# Shaping a nanobody against a Burkholderiales response regulator

The starting design is a nanobody modelled against a response regulator from Burkholderiales, where it lies across two helices and their neighbouring loops. Every structure and binding outcome here comes from computation, not experiment.

Target: MYDSINFDVFDNKQMTLPRILVVEDNPDSLFLAAEILRTLGYDVDTAESGELALKQLSANPRDILFTDVSLPGMSGIDLARAAHAQYPTLRIIFATGYGDTLTRSLDFAAATIRKPYDLDQLQAALAG

Starting design: EVQLVESGGGLVQAGGSLRLSCAASGFTVSDDVMTWYRQAPGKEREWVAAITEGDETFYADSVKGRFTISRDNSKNTVYLQMNSLKPEDTAVYYCNVRLERGPSGSDYYWGQGTQVTVSS

Numbering runs sequentially along each chain, not by an antibody scheme. Target residues are always marked as such; all others are the binder's.

Framework residues Tyr37 and Trp47 lie against target Met74, while Phe58 in CDR2 covers target Leu54, Ala82 and Gln86. Tyr37 and CDR3's Tyr108 both hydrogen-bond to target Glu51. Glu53, Asp61 and Arg98 form salt bridges with target Lys55, Arg81 and Glu48, respectively.

Each variant is built from and compared with the reference, the best design so far.

## 1. Arg98Leu

Is the Arg98Leu variant predicted to bind the target worse?

Prediction: No, far better. In CDR3, Arg98 pairs with target Glu48 and touches target Ser49. Leucine gives up both to rest against target Leu52, and Tyr108 gains packing against target Glu51. Nonpolar contact with this helix appears to be worth more than the salt bridge. This variant becomes the reference.

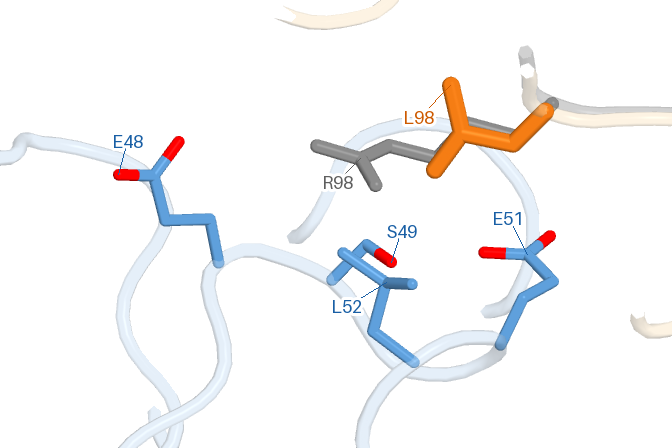
Arg98Leu beside target Glu48, Ser49, Glu51 and Leu52, with the old side chain gray, the new one orange and target residues blue. Each close-up shows one of several predicted models, with close polar atoms joined by dashes; the description keeps to bonds found in a majority of the models.

## 2. Thr52His

Is Thr52His expected to increase affinity for the target?

Prediction: No; a large decrease is expected. Thr52 in CDR2 sits against target Ser58 and hydrogen-bonds to it. With histidine, the binder cannot be placed reliably, so a poor fit for the ring is only a guess. Threonine stays.

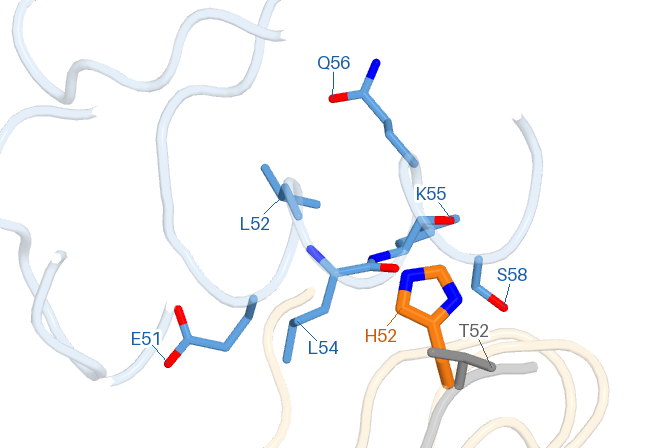
Thr52His, laid onto the earlier design's pose, near target Leu54, Lys55 and Ser58.

## 3. Tyr108Phe

With Tyr108Phe, is modelled binding tightened or loosened?

Prediction: Loosened, by the look of it. The ring still meets target Glu51 and Pro72, but removing the hydroxyl ends the hydrogen bonds to that glutamate and the proline's backbone. Their loss, with no new contact in return, probably explains the decline. Tyrosine stays.

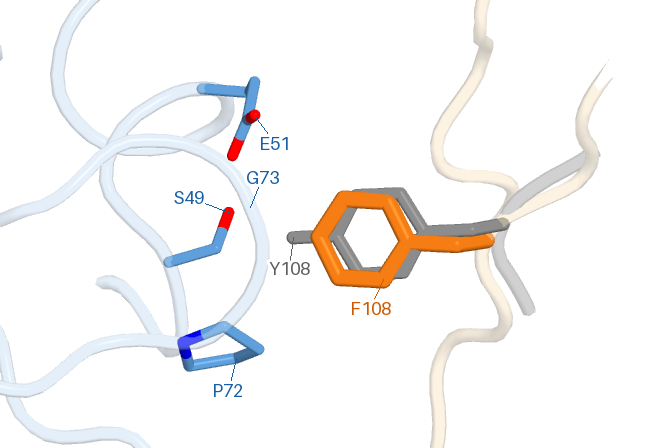
Tyr108Phe with target Ser49, Glu51, Pro72 and Gly73.

## 4. Phe58Gly/Tyr108Trp

Would Phe58Gly/Tyr108Trp be expected to bind less well than the reference?

Prediction: Yes, less well. The binder adopts a different pose. Phe58 covers target Leu54, Ala82, Gln86 and Tyr87 in the reference, whereas glycine only grazes target Ala59. Residue 108 leaves target Glu51 and Pro72 for target Ser58, Gln86 and Tyr87, and hydrogen-bonds to the backbone of target Ala82.

Tryptophan thus occupies much of the patch that phenylalanine vacates, suggesting that this surface suits an aromatic ring. The substitutions' separate effects are unresolved here, and neither is kept.

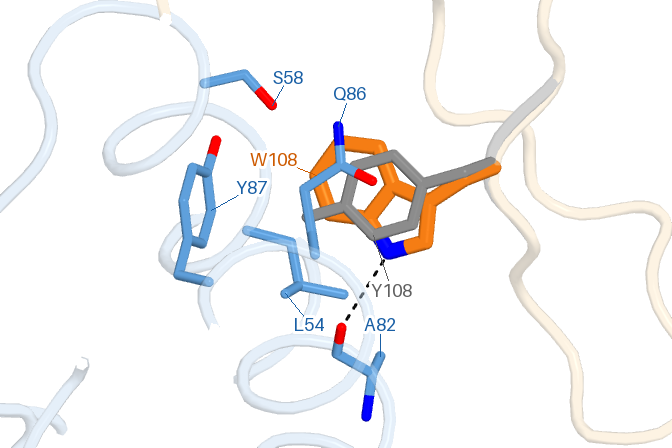
Tyr108Trp, with the old binder laid onto the new pose, near target Ser58, Ala82, Gln86 and Tyr87.

## 5. Val33Phe

Is the Val33Phe variant predicted to bind worse?

Prediction: Yes, far worse. Val33 in CDR1 touches target Glu51 and Lys55. Phenylalanine also reaches target Leu54, but Asp61 loses its salt bridge to target Arg81. The bulkier side chain may disturb how the binder sits, though the contacts do not clearly explain so large a drop. Valine stays.

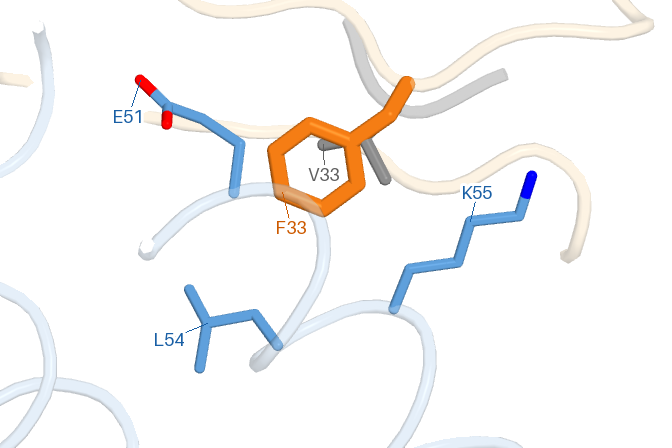
Val33Phe with target Glu51, Leu54 and Lys55.

## 6. Thr35Tyr

Is Thr35Tyr expected to increase affinity?

Prediction: No; a large decrease is expected. Thr35 in CDR1 only brushes target Glu51, and the tyrosine variant has no dependable pose. A light contact need not mean there is room for a large ring. The reference stands.

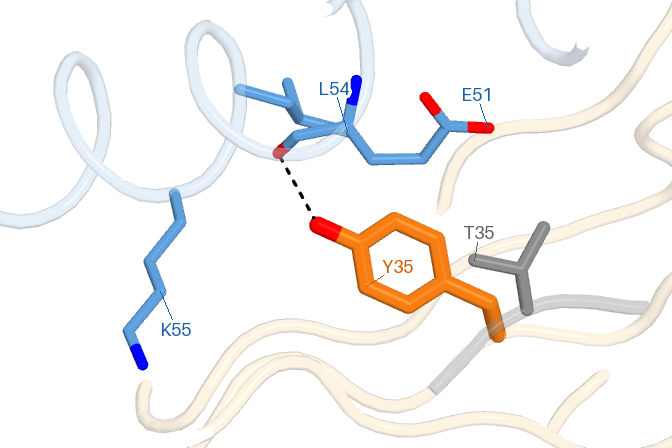
Thr35Tyr near target Glu51, Leu54 and Lys55.

## 7. Phe58Ala

With Phe58Ala, is predicted binding tightened or loosened?

Prediction: Greatly loosened, it seems. Alanine removes the ring that spans target Leu54, Ala82, Gln86 and Tyr87, and no convincing complex emerges. Phe58 probably anchors the binder by bridging the two helices, and it is retained.

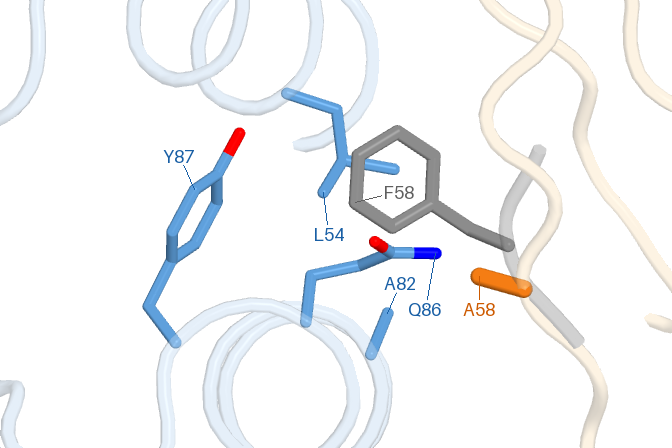
Phe58Ala with target Leu54, Ala82, Gln86 and Tyr87.

## 8. Thr52Leu/Tyr108Phe

Would Thr52Leu/Tyr108Phe be expected to bind less well than the reference?

Prediction: Yes, less well. Leucine trades threonine's hydrogen bond to target Ser58 for contact with target Leu54. Phe108 again lacks tyrosine's hydrogen bonds, though it adds contact with target Gly73. Elsewhere, Glu100 reaches target Leu52 and Glu53 loses its salt bridge to target Lys55. Tyr108Phe alone gives a broadly similar decline, so leucine cannot clearly be blamed. Neither is kept.

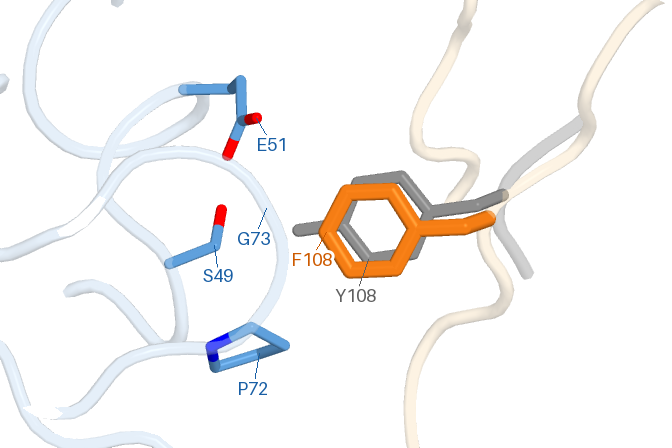
Tyr108Phe beside target Ser49, Glu51, Pro72 and Gly73.

## 9. Tyr108Leu

Is the Tyr108Leu variant predicted to bind worse?

Prediction: Yes, far worse. Leucine makes no lasting contact with the target, losing both the hydrogen bonds and the packing at target Glu51 and Pro72. Phenylalanine keeps that packing and costs less, which suggests that the broad, flat ring matters in itself. Tyrosine stays.

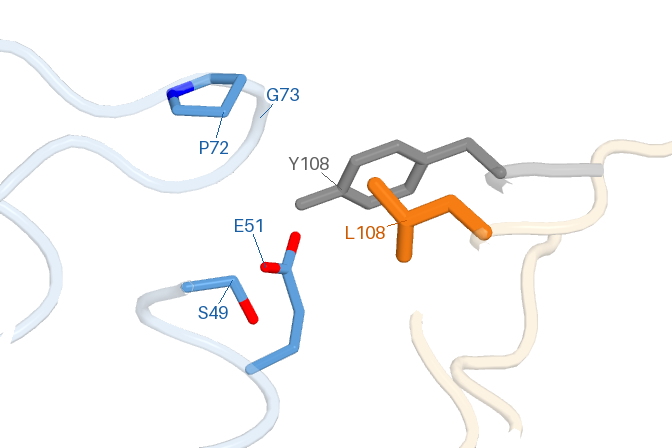
Tyr108Leu near target Ser49, Glu51, Pro72 and Gly73.

## 10. Leu98Trp

Is Leu98Trp expected to increase affinity?

Prediction: No; little change is expected. Tryptophan keeps the contact with target Leu52 and extends to target Glu48 and Ser49. The Asp31 backbone gains a hydrogen bond to target Lys55, while Asp61 loses its salt bridge to target Arg81. Leucine seems already to supply the useful nonpolar contact, and it stays.

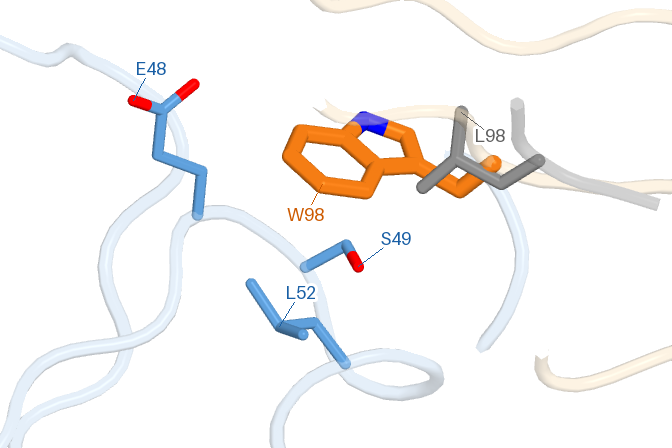
Leu98Trp with target Glu48, Ser49 and Leu52.

## 11. Ser106Gly

With Ser106Gly, is modelled binding tightened or loosened?

Prediction: Tightened, by the look of it. Ser106 in CDR3 has no stable target contact, and glycine merely skims target Leu52. The gains lie nearby: Glu100 settles against target Leu52 and Lys55, and Ser104 hydrogen-bonds to the backbone of target Thr46. Glycine permits unusual backbone angles, which may let the loop fit more closely. This variant becomes the reference.

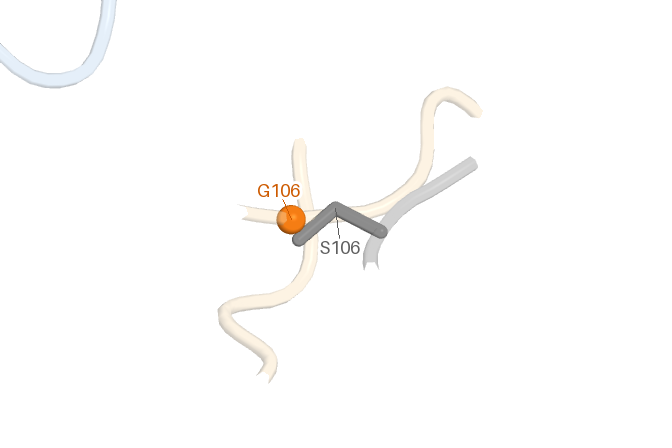
Ser106Gly, with no target residue close enough to be drawn.

## 12. Glu56Val/Gly105Ser

Would Glu56Val/Gly105Ser be expected to bind less well than the reference?

Prediction: No, it should bind better. In CDR2, Glu56 hydrogen-bonds to target Ser58, Gln86 and Tyr87, whereas valine simply leans on target Ser58. In CDR3, serine turns glycine's glancing contact with target Glu48 into packing. The backbones of Asp31 and Pro103 also gain hydrogen bonds to target Lys55 and Gln56, respectively.

Glutamate's bonds may not repay the cost of stripping water from its charge, but neither substitution can be credited alone. Both enter the reference.

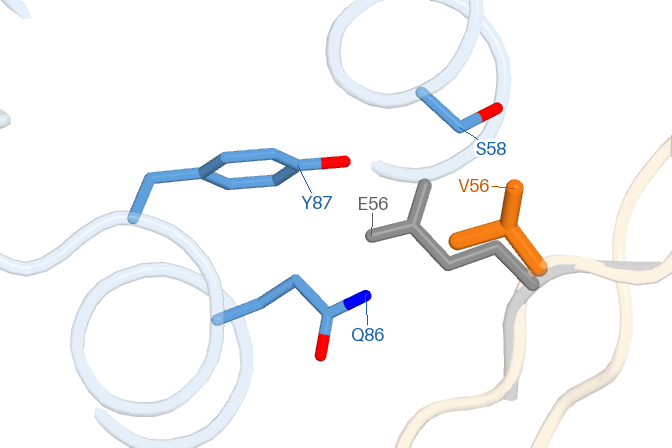
Glu56Val with target Ser58, Gln86 and Tyr87.

## 13. Thr52Asn/Ser105Phe

Is the Thr52Asn/Ser105Phe variant predicted to bind worse?

Prediction: Yes, far worse. Asparagine keeps threonine's hydrogen bond to target Ser58 and its contact with target Lys55, but loses target Leu54. Nearby, Val56 parts from target Ser58 and Phe58 from target Tyr87. Phe105 touches target Glu48, as serine does. The losses cluster in CDR2, although this pair cannot establish the cause. Neither substitution is kept.

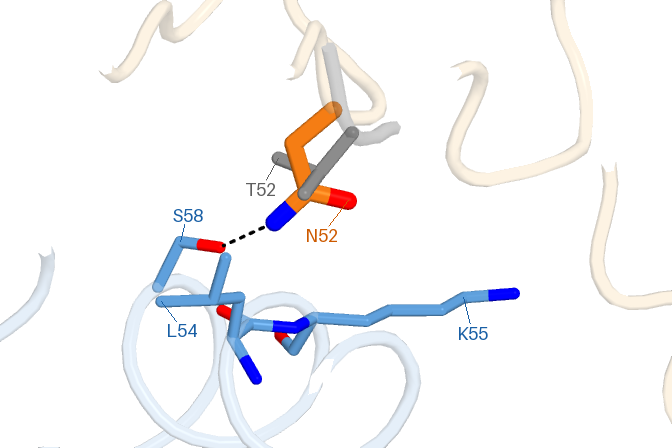
Thr52Asn with target Leu54, Lys55 and Ser58.

## 14. Leu98Met

Is Leu98Met expected to increase affinity?

Prediction: No; essentially no change is expected. Methionine preserves the contact with target Leu52 and adds target Glu51. As with tryptophan, a different nonpolar shape seems acceptable provided it reaches that target leucine. The reference keeps Leu98.

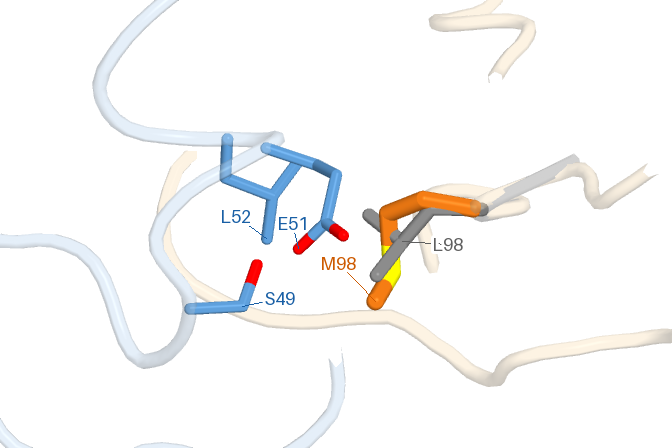
Leu98Met with target Ser49, Glu51 and Leu52.

## 15. Tyr108Trp

With Tyr108Trp, is predicted binding tightened or loosened?

Prediction: Seemingly neither. With Phe58 present, tryptophan stays at tyrosine's site on target Glu51, Pro72 and Gly73, and also reaches target Ser49. Tyrosine's hydrogen bonds disappear, but the larger ring may compensate in a way phenylalanine cannot. Tyrosine stays.

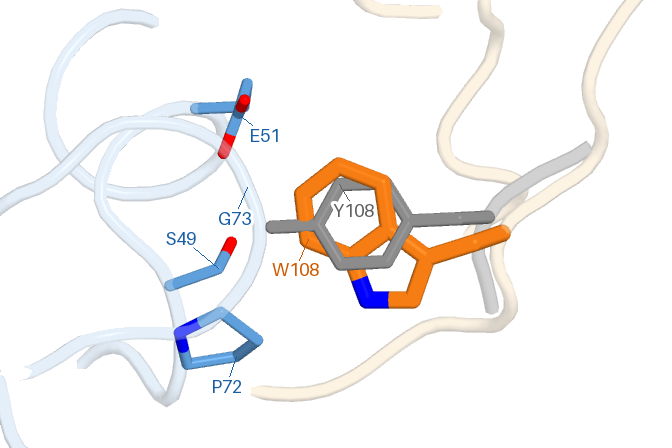
Tyr108Trp with target Ser49, Glu51, Pro72 and Gly73.

## 16. Thr52Asn

Would Thr52Asn be expected to bind less well than the reference?

Prediction: Yes, far less well. Asparagine hydrogen-bonds to target Ser58 and the backbone of target Leu54, but loses threonine's packing against target Leu54 and Lys55. Val56 shifts from target Ser58 to target Gln86, Trp47 loses target Ala82, and Phe58 loses target Tyr87.

This substitution therefore produces a large drop even without Ser105Phe. An added hydrogen bond apparently cannot offset the disturbed packing. Threonine stays.

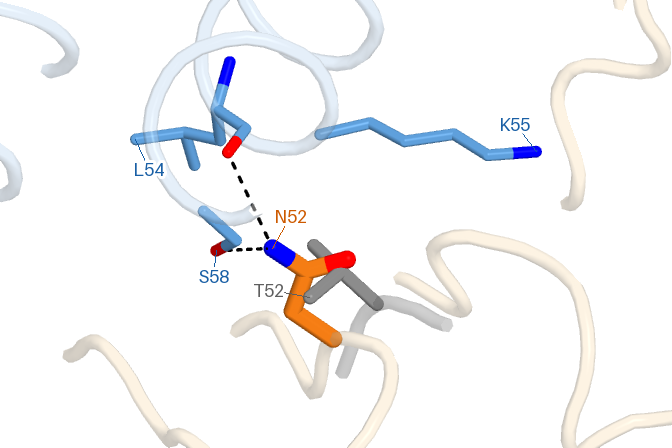
Thr52Asn beside target Leu54, Lys55 and Ser58.

## 17. Glu53Asp

Is the Glu53Asp variant predicted to bind worse?

Prediction: No, about equally. In this reference, Glu53 in CDR2 only grazes target Lys55 and Ser58. The shorter aspartate forms a salt bridge with that lysine, but Asp31 loses its backbone hydrogen bond to it. Thr52 also loses its contact with target Leu54 and its hydrogen bond to target Ser58. Gains and losses appear to cancel, and glutamate stays.

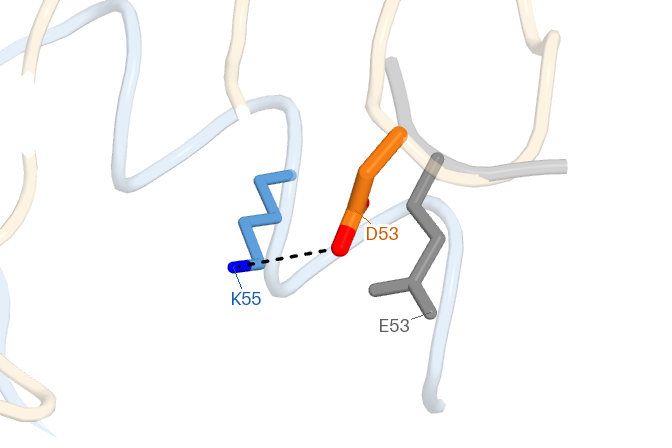
Glu53Asp with target Lys55.

## The best design and what this target wants

The best design is variant 12, carrying Glu56Val/Arg98Leu/Gly105Ser/Ser106Gly. It is predicted to bind far better than the starting design, with a confidently modelled interface.

Final design: EVQLVESGGGLVQAGGSLRLSCAASGFTVSDDVMTWYRQAPGKEREWVAAITEGDVTFYADSVKGRFTISRDNSKNTVYLQMNSLKPEDTAVYYCNVLLERGPSSGDYYWGQGTQVTVSS

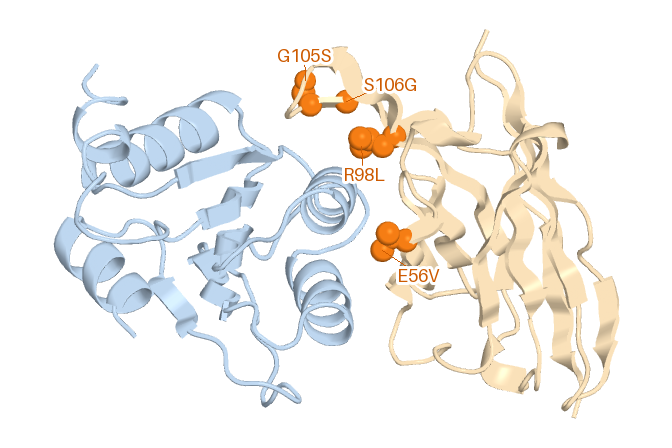
The whole final complex, with the target pale blue, the binder pale orange and side chains that differ from the start as orange spheres.

The predictions favor aromatic anchors at binder positions 58 and 108. Phe58 bridges the target's helices, while position 108 needs tyrosine's hydrogen-bonding ring or the broader tryptophan against target Glu51 and Pro72. Tyr37 and Trp47 add framework contacts around target Met74, though no variant tests them.

At position 98, they favor a nonpolar side chain against target Leu52, with leucine, methionine and tryptophan about equal. They also favor glycine at 106, valine at 56 together with serine at 105, and threonine at 52, where it both packs and hydrogen-bonds. Either acidic residue serves at 53.

The predictions disfavor arginine at 98, large rings at 33 and 35, histidine or asparagine at 52, removal of the ring at 58, and phenylalanine or especially leucine at 108. An extra salt bridge or hydrogen bond is no assurance of better predicted binding when the surrounding packing suffers.